Editing a nanobody against an ArpU family regulator

The target is a phage transcriptional regulator of the ArpU family from Paenibacillus.

Target sequence: MLATINRAETRKRVESVLAVAKLYRKAGAVRREMRTTLAYIPRYHGATHKVGKPVEETAVHNVEREQYMKTVHDNVTKAIAHLGEAERGVIERCYLSPQNSTPDYLLCHEMNVSERTFRRIKARGVMELAFLLGLEVYAE

Starting nanobody, numbered sequentially along the chain: QVQLQESGGGLVQAGGSLRLSCAASGNISRFLRIGWYRQAPGKEREFVAAIFVVFGPDYADSVKGRFTISRDNAKNTVYLQMNSLKPEDTAVYYCASSLRDYWGQGTQVTVSS

This is the structural model for those sequences.
């Protein structure tokens, strides 16, 4: 039995998961800056969130959203560790960099590879992540 | 390390129902995906259903409309509700983590005609 993969839908799933992982990394950077500021004031971490219903509701939603994003990020990170070095590098730089996105053609130059080779490595990394994470979508 | 344990298997007549449970020793919400698989004697293990943090659930065509996967984070458990069971559903059912690096021991489901 030869099931055909819907590559476009599979890629969409992988990219959605990677986008969430990227947001977690960006939110982590913001939280560290906030914790540094708040650590100057409270004796124990988390003490600044003990009053105000809008603050409590925001804190609860942030915890639940953070847990969800952390779950996605940790699973993605584990799967990326199984990729080959080239695929991991491309996935990290294309999808997970917290800085401004670098266009693919510039990444090709930084990595000293042709655009064709870069696209091949990227596609392979995306599809391998799909299989590792169980995200593949089948046509039919 | 997280351990997964299936339960809820048994013998049931065709047309009946069973609910399988997959309990985790650790926090089950840390898995992007928990999947159910089944293996009949002499056959390869096959996909049944999966539940995700990000997406709606996936089902194998052979079980769509009859099986429902769900998750209870408070009980650290994923459930597979199996309705309208057929003899063809007879198998050992396993749950597995997103990378399929953690598997349960399996639970036997037997559907008599």

Every structure and outcome here is a prediction, with no affinity measurement behind it.

1. Problem: The starting nanobody receives S29R + L32N + F55W, in CDR1 and CDR2. How does it fare?

Solution: It ranks far lower, and the start remains the running best. Originally, the backbone of binder S29 and L32 hydrogen-bonds to target T71 and N75, respectively. L32 also rests against target N75 and L133, and binder F55 against target R13, S16, V17 and L135. The variant has no reliable pose. Polar asparagine or bulky tryptophan may suit these partly hydrophobic sites poorly, but no edit is isolated.

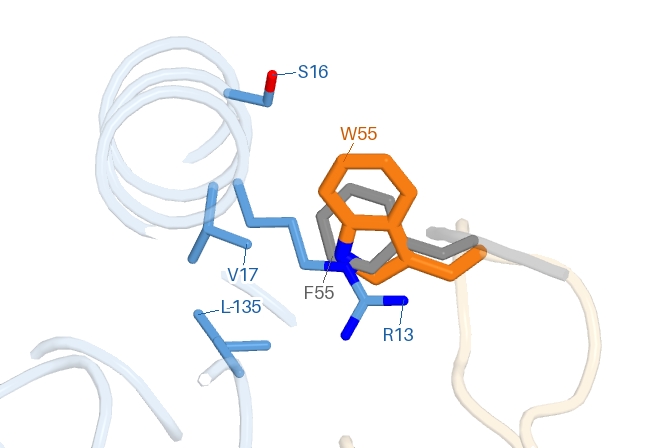
F55W laid onto the earlier pose, with the old side chain gray, the new one orange and target R13, S16, V17 and L135 blue. These views use one predicted model apiece and draw its polar contacts as dashes; the text counts only contacts that most of the models share.

2. Problem: What does R30S + L32F + D101E, in CDR1 and CDR3, do to the starting design?

Solution: Computed binding goes up, making this the running best. Binder F32 keeps leucine's contacts with target N75 and L133 and also reaches V17, V72 and L135. Binder S30 only grazes target T71, and the backbone hydrogen bonds from positions 30 and 32 to target N75 disappear. Binder E101 preserves the salt bridge to target K78. A ring filling a hydrophobic patch is a plausible explanation, though the edits share the credit.

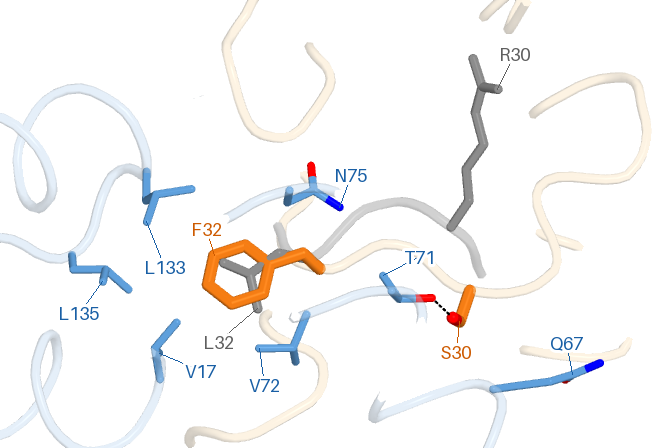
L32F and R30S, with target V17, T71, V72, N75, L133 and L135.

3. Problem: How does V53F + F55L + R100Y, in CDR2 and CDR3, compare with the running best?

Solution: It scores far below. Before the edits, binder V53 touches target Y68, binder F55 covers target R13, V17 and L135, and binder R100 hydrogen-bonds to the backbone of target F131. Afterward, the nanobody cannot be placed with confidence. Crowding at 53, a smaller side chain at 55 or the loss of arginine could each contribute.

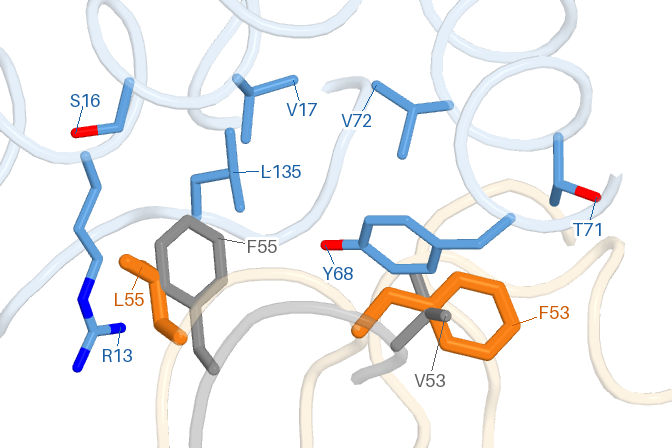
F55L and V53F, with target R13, V17, Y68 and L135.

4. Problem: What follows from V53L alone, in CDR2?

Solution: Predicted affinity rises, and the edit carries forward. Binder V53 meets only target Y68, whereas L53 also reaches T71. The longer nonpolar side chain probably covers more of this helix's surface.

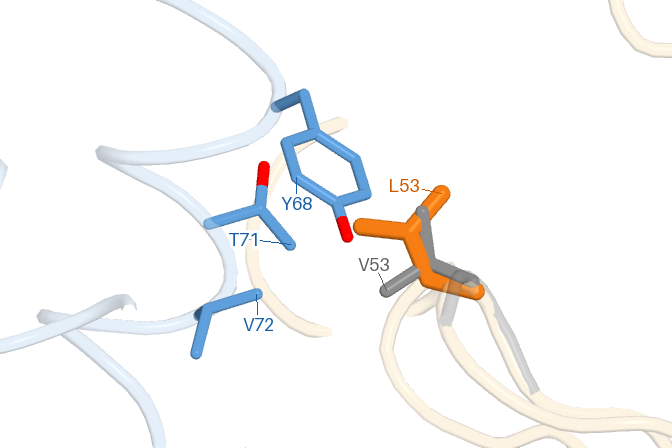
V53L, with target Y68, T71 and V72.

5. Problem: Where does F32S, in CDR1, rank against the running best?

Solution: It ranks far lower and is dropped. Binder F32 lies among target V17, V72, N75, L133 and L135, but with serine no dependable pose emerges. This single edit suggests that the ring is an anchor that a small polar side chain cannot replace.

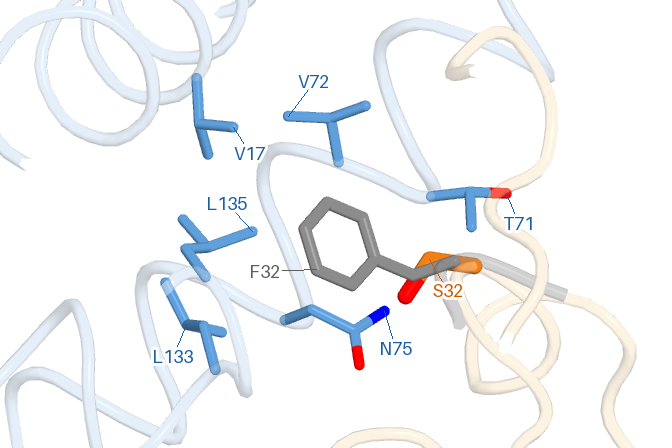
F32S laid onto the earlier pose, with target V17, V72, N75, L133 and L135.

6. Problem: This step makes F52H + G56D in CDR2. What happens?

Solution: The pair scores above the running best and replaces it. Binder F52 rests on target G134 and L135, while H52 only brushes these and R13. Binder G56 has no stable contact, and D56 just skims target R13. An acid near that arginine may be electrostatically favorable, but such light contacts do not explain the gain or assign it to either edit.

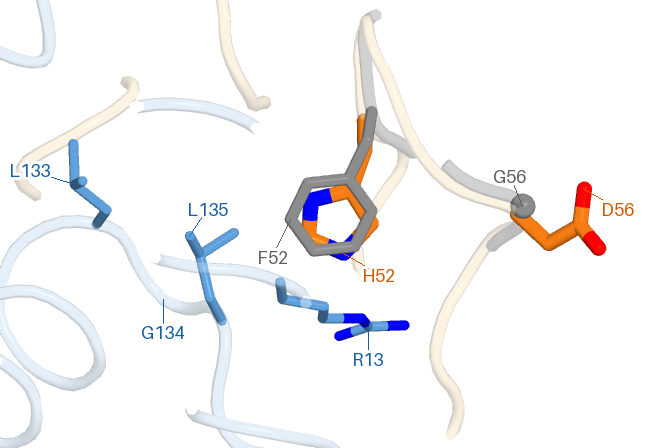
F52H and G56D, with target R13, G134 and L135.

7. Problem: What is the effect of F32S + F55Q, in CDR1 and CDR2?

Solution: Computed binding goes down sharply, with no trustworthy pose. Polar side chains replace both binder rings that contact target V17 and L135, probably stripping away much of the hydrophobic interface. F32S alone is already damaging in step 5, so the cost of F55Q cannot be separated.

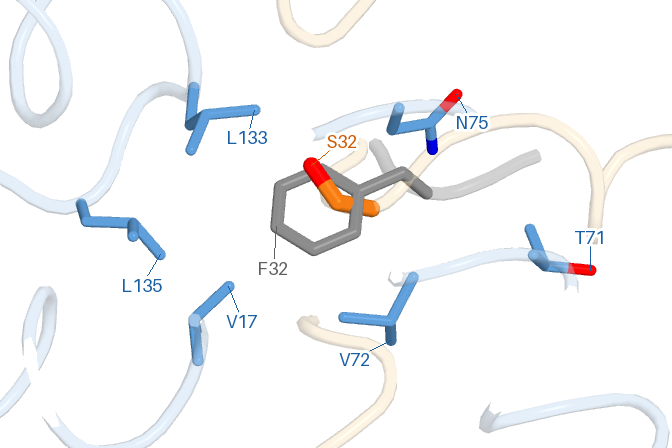
F32S, with target V17, V72, N75, L133 and L135.

8. Problem: How does the running best respond to S30R + L99K, in CDR1 and CDR3?

Solution: Predicted affinity falls, so neither edit stays. Binder R30 lies against target Q67, which serine only grazes. Binder K99 forms a salt bridge with target E136 but gives up leucine's contacts with N75, K78 and A79. Hydrogen bonds also vanish from binder S98 to target N75 and from binder R100 to the backbone of target F131 and L132. The new charge pair seemingly fails to repay this disruption of CDR3, although S30R may contribute.

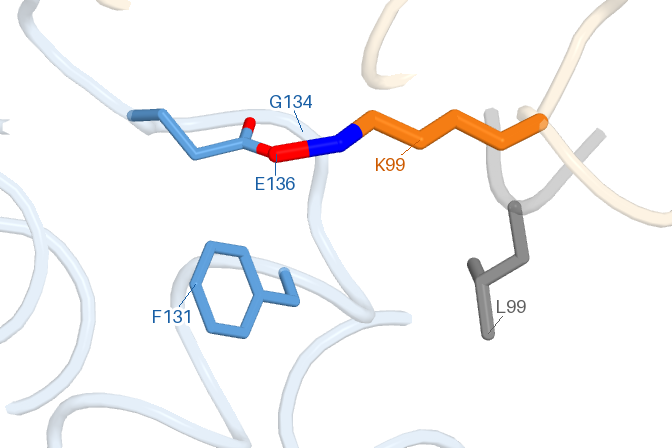
L99K, with the old binder laid onto the new pose and target F131, G134 and E136.

9. Problem: Does F31I, in CDR1, change the ranking?

Solution: The variant ranks lower, and F31 stays. Either binder residue makes only glancing contact with target T71. Elsewhere, binder L99 gains contact with target L132, while binder R100 loses its hydrogen bond to that residue's backbone. The ring may help shape CDR1, but its target contact does not explain the drop.

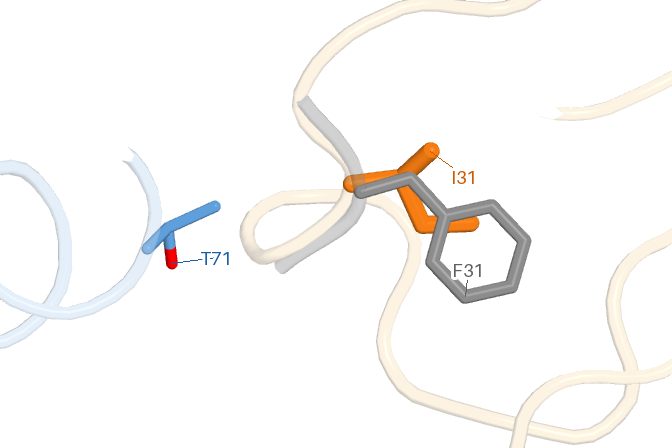
F31I, with target T71.

10. Problem: What comes of H52N + L53V in CDR2?

Solution: It scores far below the running best. Binder N52 still grazes target R13 but no longer G134 or L135. Binder V53 keeps target Y68 and loses T71, while binder V54 loses Y68. Binder R100 also loses its bond to target L132. New backbone hydrogen bonds from binder S29 and S30 to target T71 and N75 apparently do not compensate. Reversing step 4 probably costs something, though H52N may too.

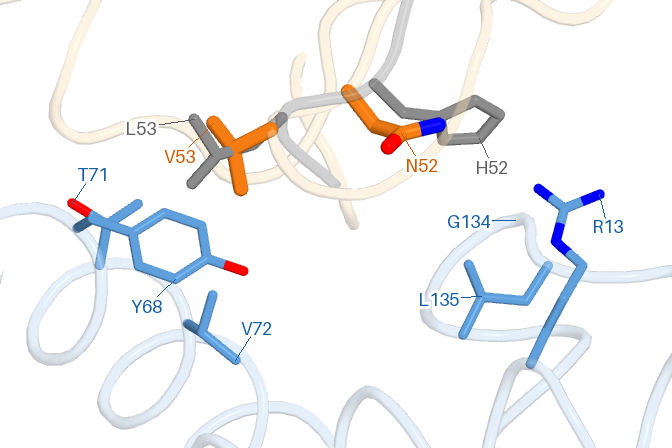
L53V and H52N, with target R13, Y68, T71, G134 and L135.

11. Problem: How does F55L, in CDR2, fare by itself?

Solution: Predicted affinity falls steeply, and F55 is retained. The binder's ring spans target R13, S16, V17 and L135, whereas the leucine variant finds no convincing pose. Hydrophobicity alone seems insufficient here, and the ring's breadth and flatness probably matter. This edit could by itself account for step 3.

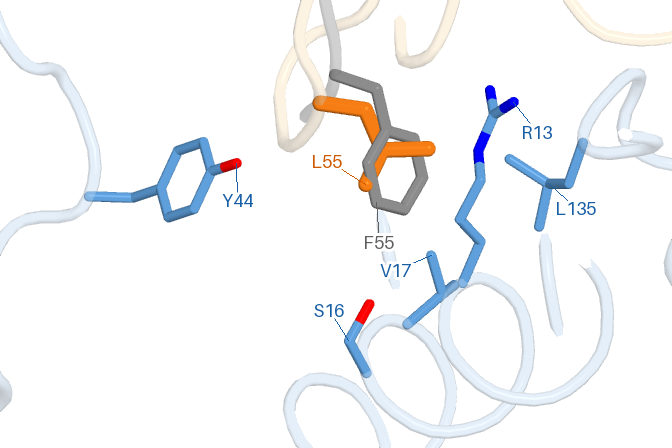
F55L, with target R13, S16, V17 and L135.

12. Problem: What does R33I, in CDR1, do?

Solution: Computed binding goes down by a large margin, so R33 stays. Binder I33 still touches target G134, but its hydrocarbon side chain cannot make arginine's hydrogen bond to the G134 backbone. The bond from binder R100 to target L132 also disappears. This target loop appears to favor hydrogen-bond donors.

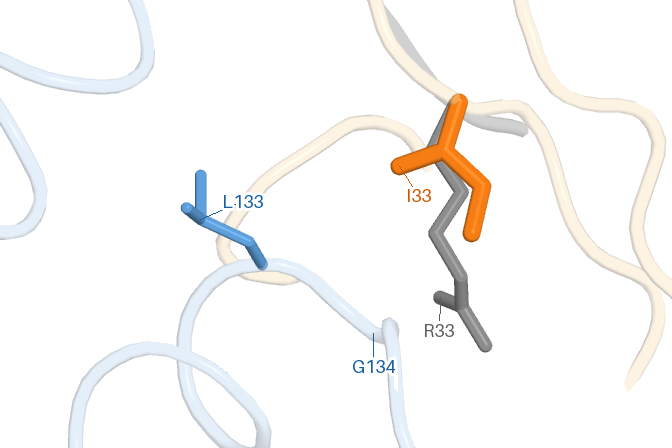
R33I, with target L133 and G134.

13. Problem: How does F31L + F32N, in CDR1, compare?

Solution: It ranks far lower, and its placement is uncertain. Binder F31 only brushes target T71, while binder F32 fills the patch around target V17, V72, L133 and L135. Given step 5, polar N32 is the likelier cause, although step 9 suggests that replacing F31 also carries a cost.

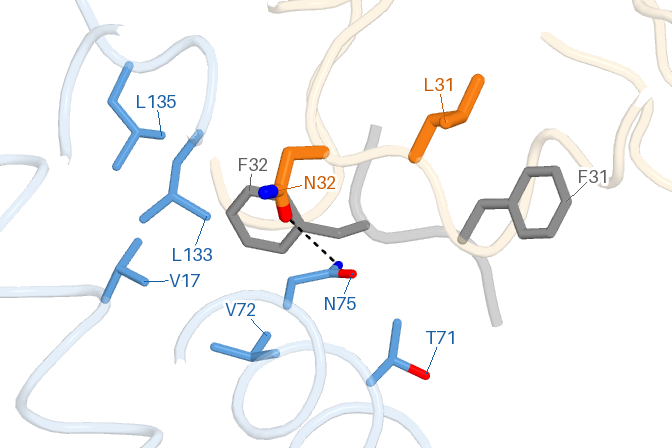
F32N and F31L, with target V17, T71, V72, N75, L133 and L135.

14. Problem: What results from R33S + D56T + L99Q, spread across the CDRs?

Solution: The variant scores far below the running best and yields no reliable pose. The edits remove the binder arginine that bonds to target G134, the acid near target R13 and the leucine against target N75, K78 and A79. Serine is probably too short to replace R33, which fits step 12, but the individual costs are unresolved.

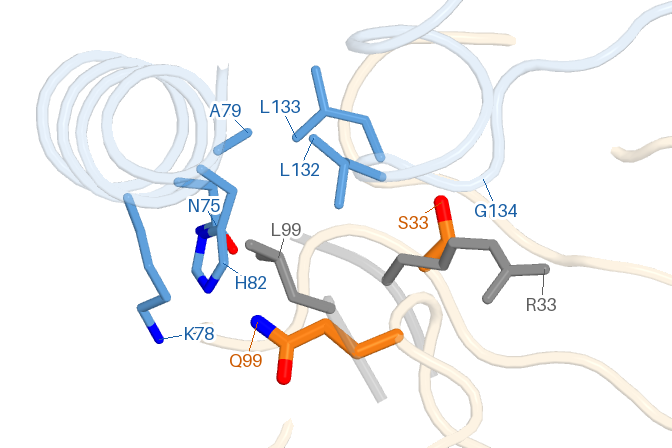
L99Q and R33S, with target N75, K78, A79 and G134.

15. Problem: What happens with D58E, in CDR2?

Solution: Predicted affinity falls sharply, and D58 stays. Binder E58 keeps the salt bridge to target R13, and binder L99 gains contact with target L132. However, binder F55 loses target S16, and binder R100 loses its bond to target L132. The longer acid may nudge the pose, though these small changes hardly explain so large a drop.

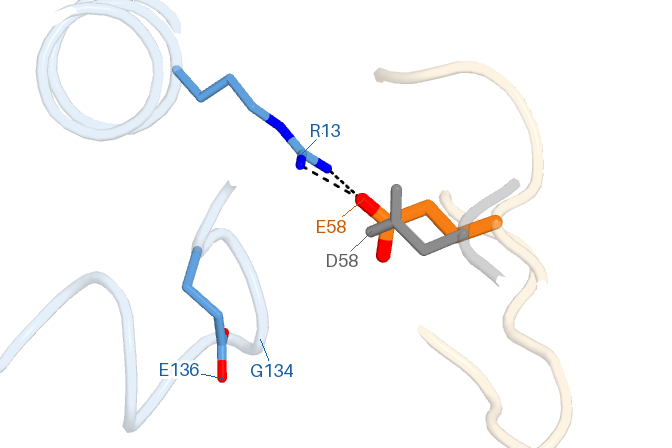
D58E, with target R13, G134 and E136.

The overall best is the design from step 6, carrying R30S + L32F + F52H + V53L + G56D + D101E. It ranks far higher than the start, and its interface is predicted with confidence.

Final sequence: QVQLQESGGGLVQAGGSLRLSCAASGNISSFFRIGWYRQAPGKEREFVAAIHLVFDPDYADSVKGRFTISRDNAKNTVYLQMNSLKPEDTAVYYCASSLREYWGQGTQVTVSS

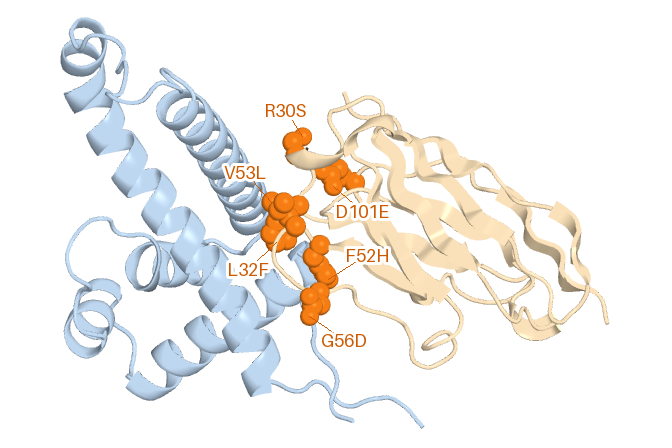
The whole final complex, with the target pale blue, the binder pale orange and side chains that differ from the start as orange spheres.

Against this target, the predictions favor phenylalanine at binder positions 32 and 55, covering the hydrophobic surface around target V17 and L135. They prefer leucine to valine at binder 53, against target Y68 and T71, and arginine at binder 33, bonding to the backbone of target G134. At binder 58, the shorter aspartate is the preferred partner for target R13.

The best design also places binder L99 against target N75, K78 and A79. Binder S98 bonds to target N75, binder R100 to the backbone of target F131 and L132, and binder E101 pairs with target K78, though none of these CDR3 roles is tested alone. Binder H52 and D56 are favored as a pair.

The predictions argue against polar residues at binder 32, leucine at 55, isoleucine at 31 or 33, and glutamate at 58. They also caution against trading established packing and hydrogen bonds for a new salt bridge.